# Side-chain changes in a minibinder against a Paenibacillaceae O-methyltransferase

The target was an O-methyltransferase from Paenibacillaceae, possibly a single domain of it. Its binding site comprised one face of a helix and a neighboring strand. Every structure and binding effect described here was predicted by computation, and none was measured.

Target sequence: MNPIPNPHPMPLSRQLDLVFREIRDELSAVSSGTLFIHIRNNTIGKFGIRHLPIIPKNGKIIPDSSPGLSQRHQDAFRLMVIEALKHRRGWTHGEIQIDFRLKQNVLHASIVFESNYNLANLLHTGKT

Starting 80-residue minibinder: SEERAVRRVRPELDPEERRALDRMLDHFAPHLLAQLARREDSIEIFLSLFRVVGGEPDERARRRWRRLRRRLAEALRAAQ

The predicted pose of the binder on its target:
Amino acid sequence: MNPIPNPHPMPLSRQLDLVFREIRDELSAVSSGTLFIHIRNNTIGKFGIRHLPIIPKNGKIIPDSSPGLSQRHQDAFRLMVIEALKHRRGWTHGEIQIDFRLKQNVLHASIVFESNYNLANLLHTGKT
Amino acid sequence: SEERAVRRVRPELDPEERRALDRMLDHFAPHLLAQLARREDSIEIFLSLFRVVGGEPDERARRRWRRLRRRLAEALRAAQ
């Protein structure tokens, strides 16, 4: 069944389901990094995973063979973002960043939420 | 620190609460639990982590996890 175009933004929670489906394999292959999700006008724009720099050891690049994020860890990220967005009212732009690292299969993460306001939009809407 | 707050809370928990905390720590670092516990508006996120590690909670389990979150939040405030 072909996807039906959505002329209006779907709810952010459903958009997040699409995001996490898209990055599932990449998250399963990495043990650290930064997940970022840019939101504009209640729509997810850019999203992805910012990887840590590759640091050569003894002049070689050593592949990271550590296990990546499990589906359990990814479900936790998705739920954290969904719940955090429920409480963001009145803002038009923002970013969510999750800095994560697995250490012995234990997830270490810090979640940052940033709200951005567009002064030009505020001035043009007549709001003072 | 967050690790210190978790260590301070653990001895005060009943056996079921303690087991639940230990299961969470098998998957999630104390800092993450602390970040979620500090926020009253993150209660459902905190409870959702238990679904991730142990399945859908019944009403008794939900009350237990709310108590755990509250105790952890109090310990974090006391440690500041």

Initially, binder H27 and A29 formed backbone hydrogen bonds with L107 on the target strand, while binder F28, L32, I45, S48, L49 and V52 lined the target helix between R72 and E83. Each mutant was compared with its parent, the best design up to that point. All changes were in the binder.

## L25V, Q35L, D41M and E44K

The predicted effect of L25V, Q35L, D41M and E44K on binding was detrimental. Q35, in the third helix, had hydrogen-bonded to the backbone of target I111, which a leucine side chain cannot do. The other three residues had only grazed the target. The mutant could not be placed reliably, leaving the cause uncertain.

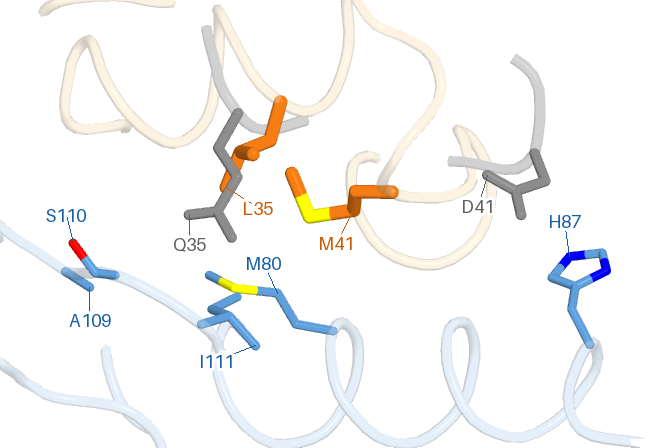
Q35L and D41M overlaid on the parent's pose near target M80, H87 and I111, with old side chains gray, new ones orange and target residues blue. Each close-up shows one of several predicted models, with close polar atoms joined by dashes; the text follows the consensus of the predictions, so the two can differ.

## H27N and L36F

When H27N and L36F were introduced, predicted affinity rose. N27 gave up histidine's contacts with target R72 but kept the backbone hydrogen bond to L107. L36 had made no lasting contact, whereas F36 reached target M80, whose flexible sulfur-containing side chain suits aromatic rings. That contact may explain the gain, although neither change was tested alone. This mutant became the parent.

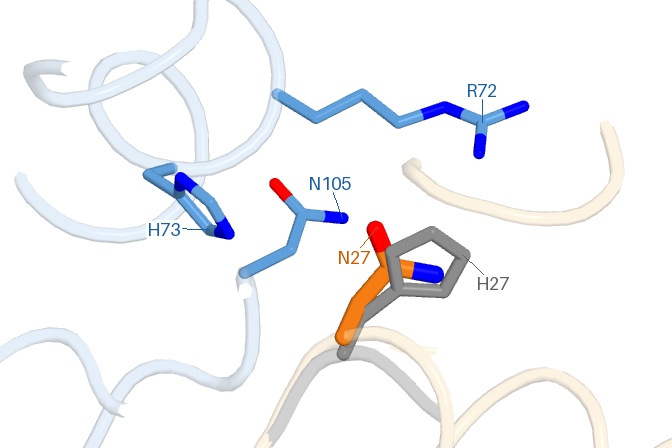
H27N beside target R72, H73 and N105.

## F28W and Q35D

F28W with Q35D was likely a major setback. F28, in a loop, had lain against target A76 and L107, between helix and strand, where tryptophan may have been too large. Aspartate put a charge near the nonpolar target I111, which Q35 by then only brushed. No dependable pose emerged to distinguish these explanations.

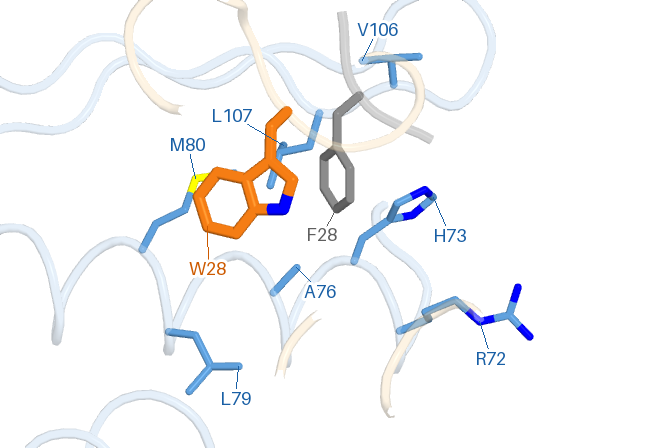
F28W among target R72, H73, A76 and L107.

## S48R and V52W

With S48R and V52W, predicted affinity was compromised. In the fourth helix, S48 had rested on target L79, and V52 on R72 and D75. Both replacements were much bulkier and may have crowded the target helix, though the mutant's position was unresolved.

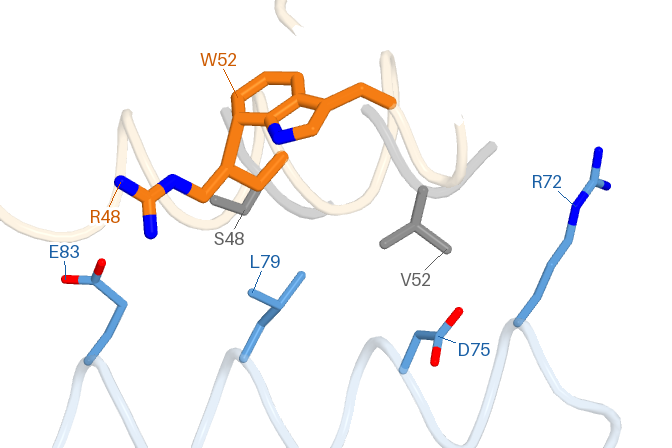
S48R and V52W overlaid on the parent's pose near target R72, D75 and L79.

## L32F and Q35F

The L32F and Q35F mutant was predicted to bind far more tightly than the parent. L32 had contacted target M80 and A109, and F32 added A76 and L107, spanning helix and strand. F35 exchanged a marginal contact with I111 for packing against target M80, E83 and A84. Binder V53 also reached R72. Phenylalanines 32, 35 and 36 now surrounded M80, probably burying this nonpolar patch more completely. Both changes were carried forward together.

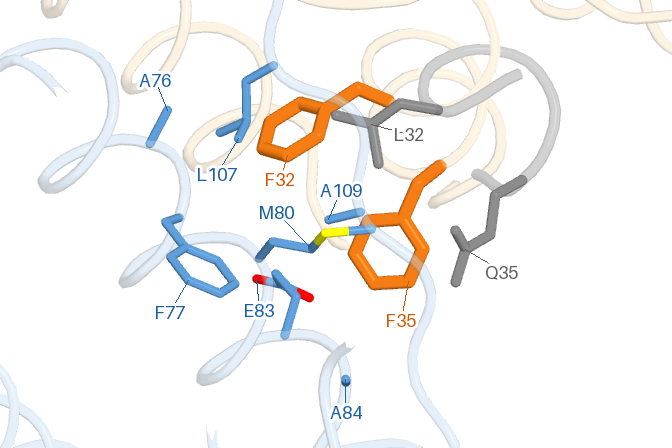
L32F and Q35F with target A76, M80, E83, A84, L107 and A109.

## A29L and F36Y

Modelled engagement of the target waned sharply with A29L and F36Y, and no convincing complex formed. A29 had hydrogen-bonded through its backbone to target L107 and sat against H108, perhaps with little room for leucine. Tyrosine added a polar hydroxyl to a ring that had lain on the nonpolar target L79 and M80.

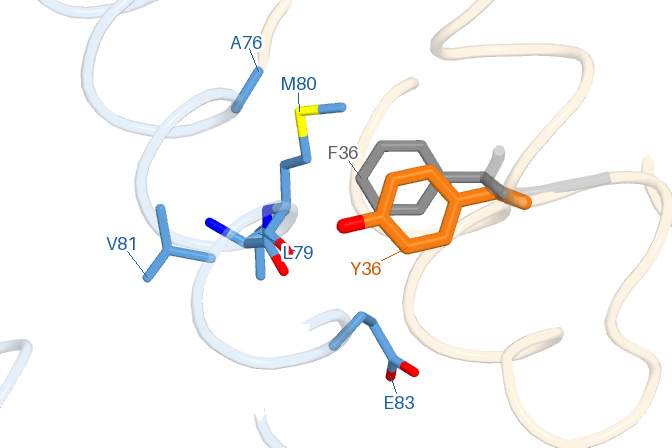
F36Y overlaid on the parent's pose near target L79 and M80.

## L25W and F32M

The computed effect of L25W and F32M was strongly detrimental. L25 had scarcely reached target V106, whereas F32 was central to the interface. Flexible methionine may have filled the space between target A76, M80, L107 and A109 less well than a ring. Without a trustworthy pose, interference from tryptophan could not be excluded.

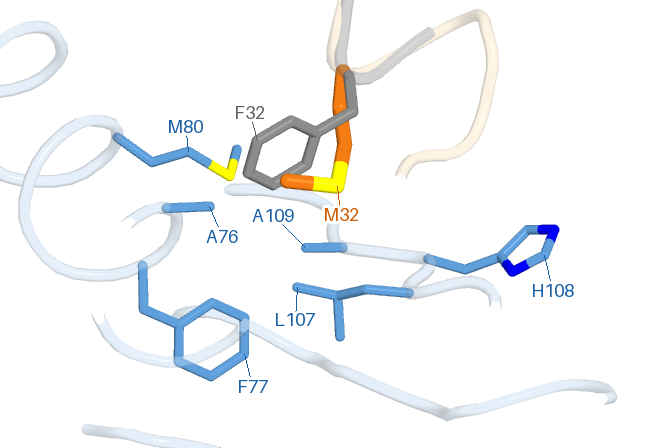
F32M among target A76, M80, L107 and A109.

## F28I, A29M, I45K and V52W

When F28I, A29M, I45K and V52W were combined, predicted affinity fell steeply and the binding mode became uncertain. The changes removed the ring touching target H73, A76 and L107, enlarged the residue beside H108, placed a charge where I45 met E83, and added bulk against R72 and D75. Any of them could have contributed.

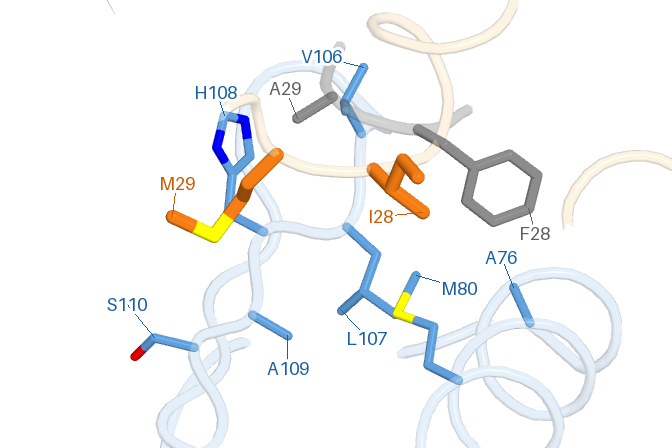
F28I and A29M near target A76, L107 and H108.

## A29R, F32L, S42V and I45K

A29R, F32L, S42V and I45K were likely a severe setback, and the model found no secure pose. Leucine reversed the earlier change at 32, arginine may have crowded the target strand, and valine could not reproduce the hydrogen bond from S42 to target E83. Any attraction between K45 and E83 apparently failed to compensate.

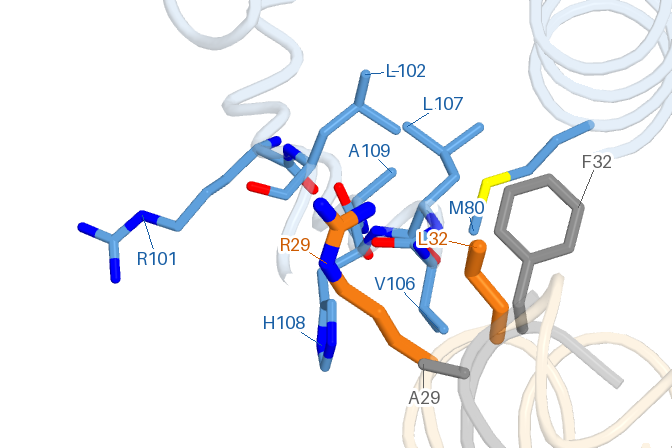
F32L and A29R overlaid on the parent's pose near target M80, L107, H108 and A109.

## L49Y and V52K

Predicted affinity was badly compromised by L49Y and V52K. L49 had packed against target A76, and V52 against R72 and D75. Tyrosine may have been too large, while lysine could have been repelled by R72 despite the nearby acid. Neither inference could be checked, because the mutant did not dock convincingly.

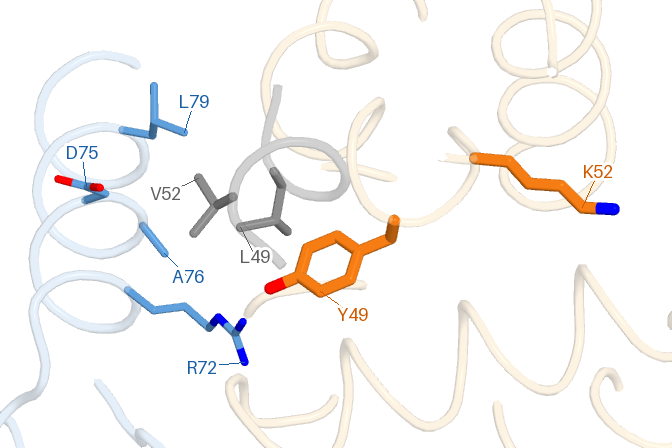
L49Y and V52K overlaid on the parent's pose near target R72, D75 and A76.

## R39M and I45L

The R39M and I45L mutant was expected to bind much less tightly than the parent. R39, in a loop, had formed a salt bridge with target E83 and a hydrogen bond with H87, whereas M39 merely leaned on E83. L45 touched E83 as isoleucine had. The lost polar contacts were therefore the more plausible cause.

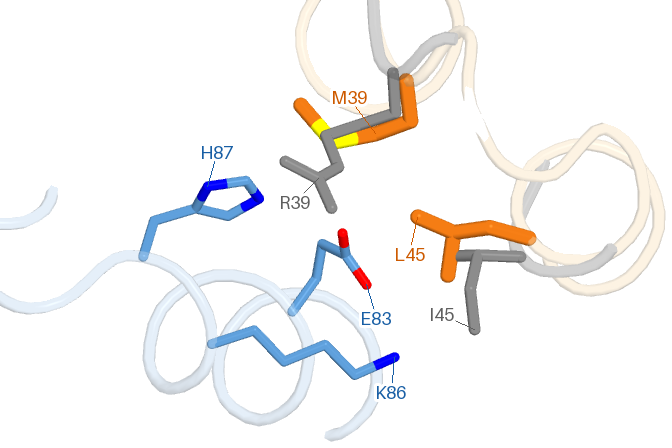
R39M and I45L beside target E83, K86 and H87.

## L49P and V53L

Predicted engagement dropped markedly with L49P and V53L, leaving no well-defined complex. These residues had contacted target A76 and R72, respectively. Proline lacks the backbone hydrogen that a helix needs and may have distorted the binder's fourth helix. The role of L53 remained unknown.

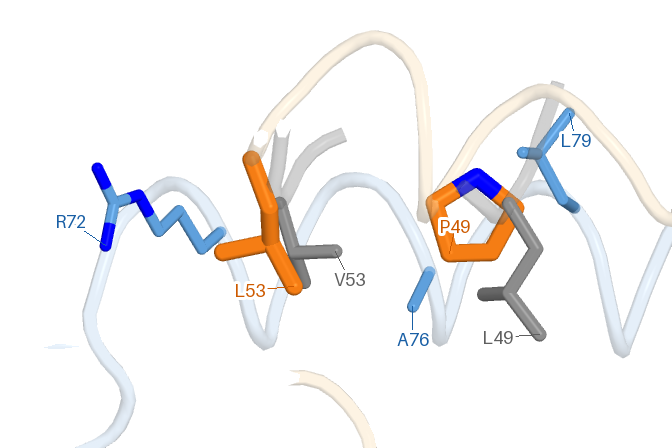
L49P and V53L near target R72, A76 and L79.

## L25A, N27I, R39M and L49I

The predicted effect of L25A, N27I, R39M and L49I was highly detrimental, and the pose was unreliable. R39M again removed the charge facing target E83. Isoleucine branches close to the backbone, which could have disturbed the pairing of residue 27 with target L107 or the fit of residue 49 against A76. L25A shortened a peripheral side chain.

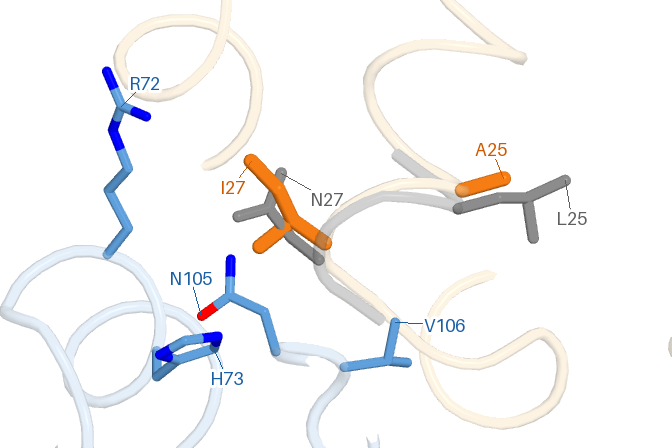
N27I and L25A near target R72, H73, N105 and V106.

## D41R, I45L, L47G and S48K

When D41R, I45L, L47G and S48K were introduced, predicted affinity rose substantially. L45 touched target L79 as well as E83, and K48 packed against L79, which serine had by then only skimmed. Lysine's long hydrocarbon stem can cover a leucine while its charge stays in water.

Residues 41 and 47 made no persistent target contact before or after. Meanwhile, binder R39 stopped packing on H87, S42 lost its hydrogen bond to E83, and L49 drew back from A76. Better coverage of L79 may have helped, but the contacts did not fully explain so large a gain, and I45L had also appeared in a weaker mutant. All four changes entered the new parent.

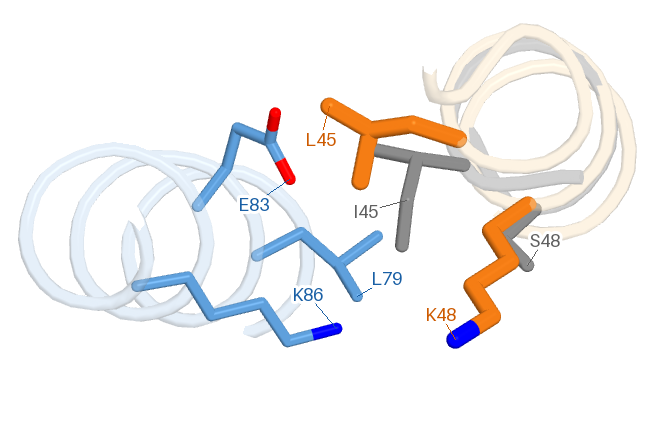
I45L and S48K beside target L79, E83 and K86.

## L49W and V52Y

L49W with V52Y was likely a considerable setback. W49 regained contact with target A76. Y52 kept the backbone hydrogen bond to R72 and the contact with D75, but no longer packed on R72. Binder N27 also left R72 and hydrogen-bonded to target N105, while R39 returned to H87. The large rings may have shifted the binder, with the new contacts failing to offset poorer packing around R72.

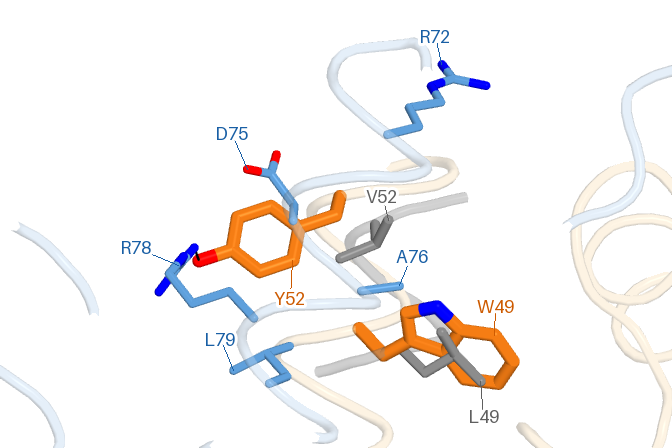
L49W and V52Y near target R72, D75, A76 and L79.

## F35L and V53I

Predicted affinity was severely compromised by F35L and V53I, and no clear binding mode remained. V53 had been at the margin of target R72, whereas F35 had covered M80, E83 and A84. Losing that broad ring was the likelier cause, though it was not isolated.

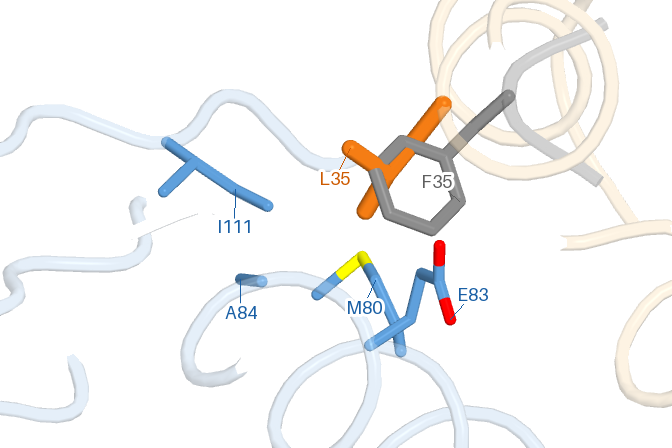
F35L beside target M80, E83, A84 and I111.

## F35D, G47L, L49V and F50V

The F35D, G47L, L49V and F50V mutant was predicted to bind far more weakly than the parent. Aspartate replaced the ring on target M80 with a negative charge near E83. The other residues had made little or no target contact, but changing them could have altered the binder's own packing. The mutant's placement was again uncertain.

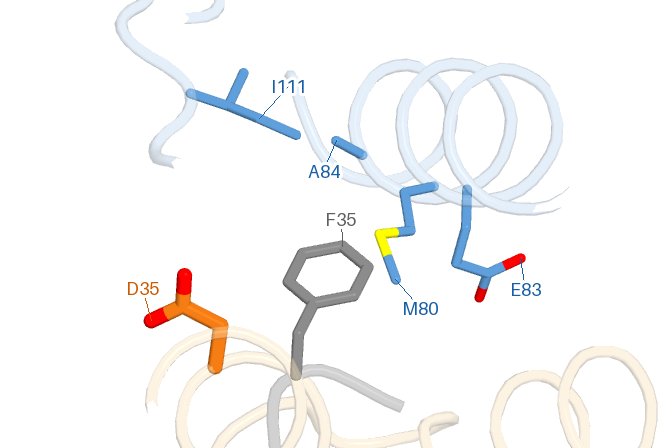
F35D beside target M80, E83, A84 and I111.

## The final design and the target's preferences

The best design carried H27N, L32F, Q35F, L36F, D41R, I45L, L47G and S48K. It was predicted to bind far better than the starting minibinder, through a confidently modelled interface.

Final sequence: SEERAVRRVRPELDPEERRALDRMLDNFAPHFLAFFARRERSIELFGKLFRVVGGEPDERARRRWRRLRRRLAEALRAAQ

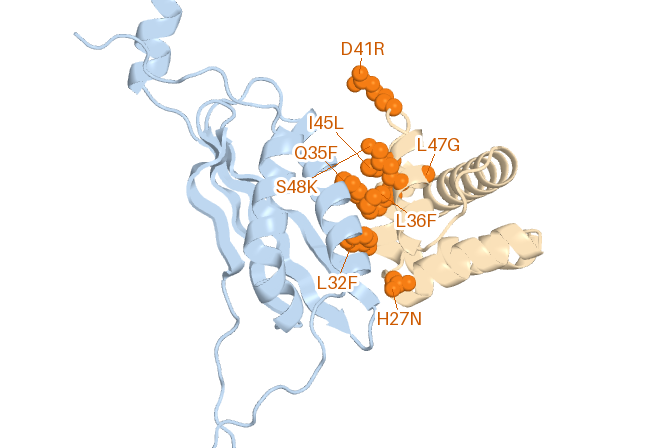
The final complex, with the target pale blue, the binder pale orange and side chains that differ from the start as orange spheres.

The predictions favored an aromatic core, with binder F28 and F32 bridging target A76 and L107, and F32, F35 and F36 enclosing M80. Along the strand, they favored keeping the backbone hydrogen bonds from binder residues 27 and 29 to target L107, with a small alanine at 29. Along the helix, the preferred combination was L45 and K48 over target L79, a compact V52 against R72 and D75, and R39 beside E83, although the final model showed packing there rather than a salt bridge.

The predictions disfavored mutants that replaced the core phenylalanines, put aspartate at 35, enlarged residues 29 or 52, substituted L49 or removed R39. Because every mutant combined several changes, these preferences remained inferences about combinations rather than established effects of single residues.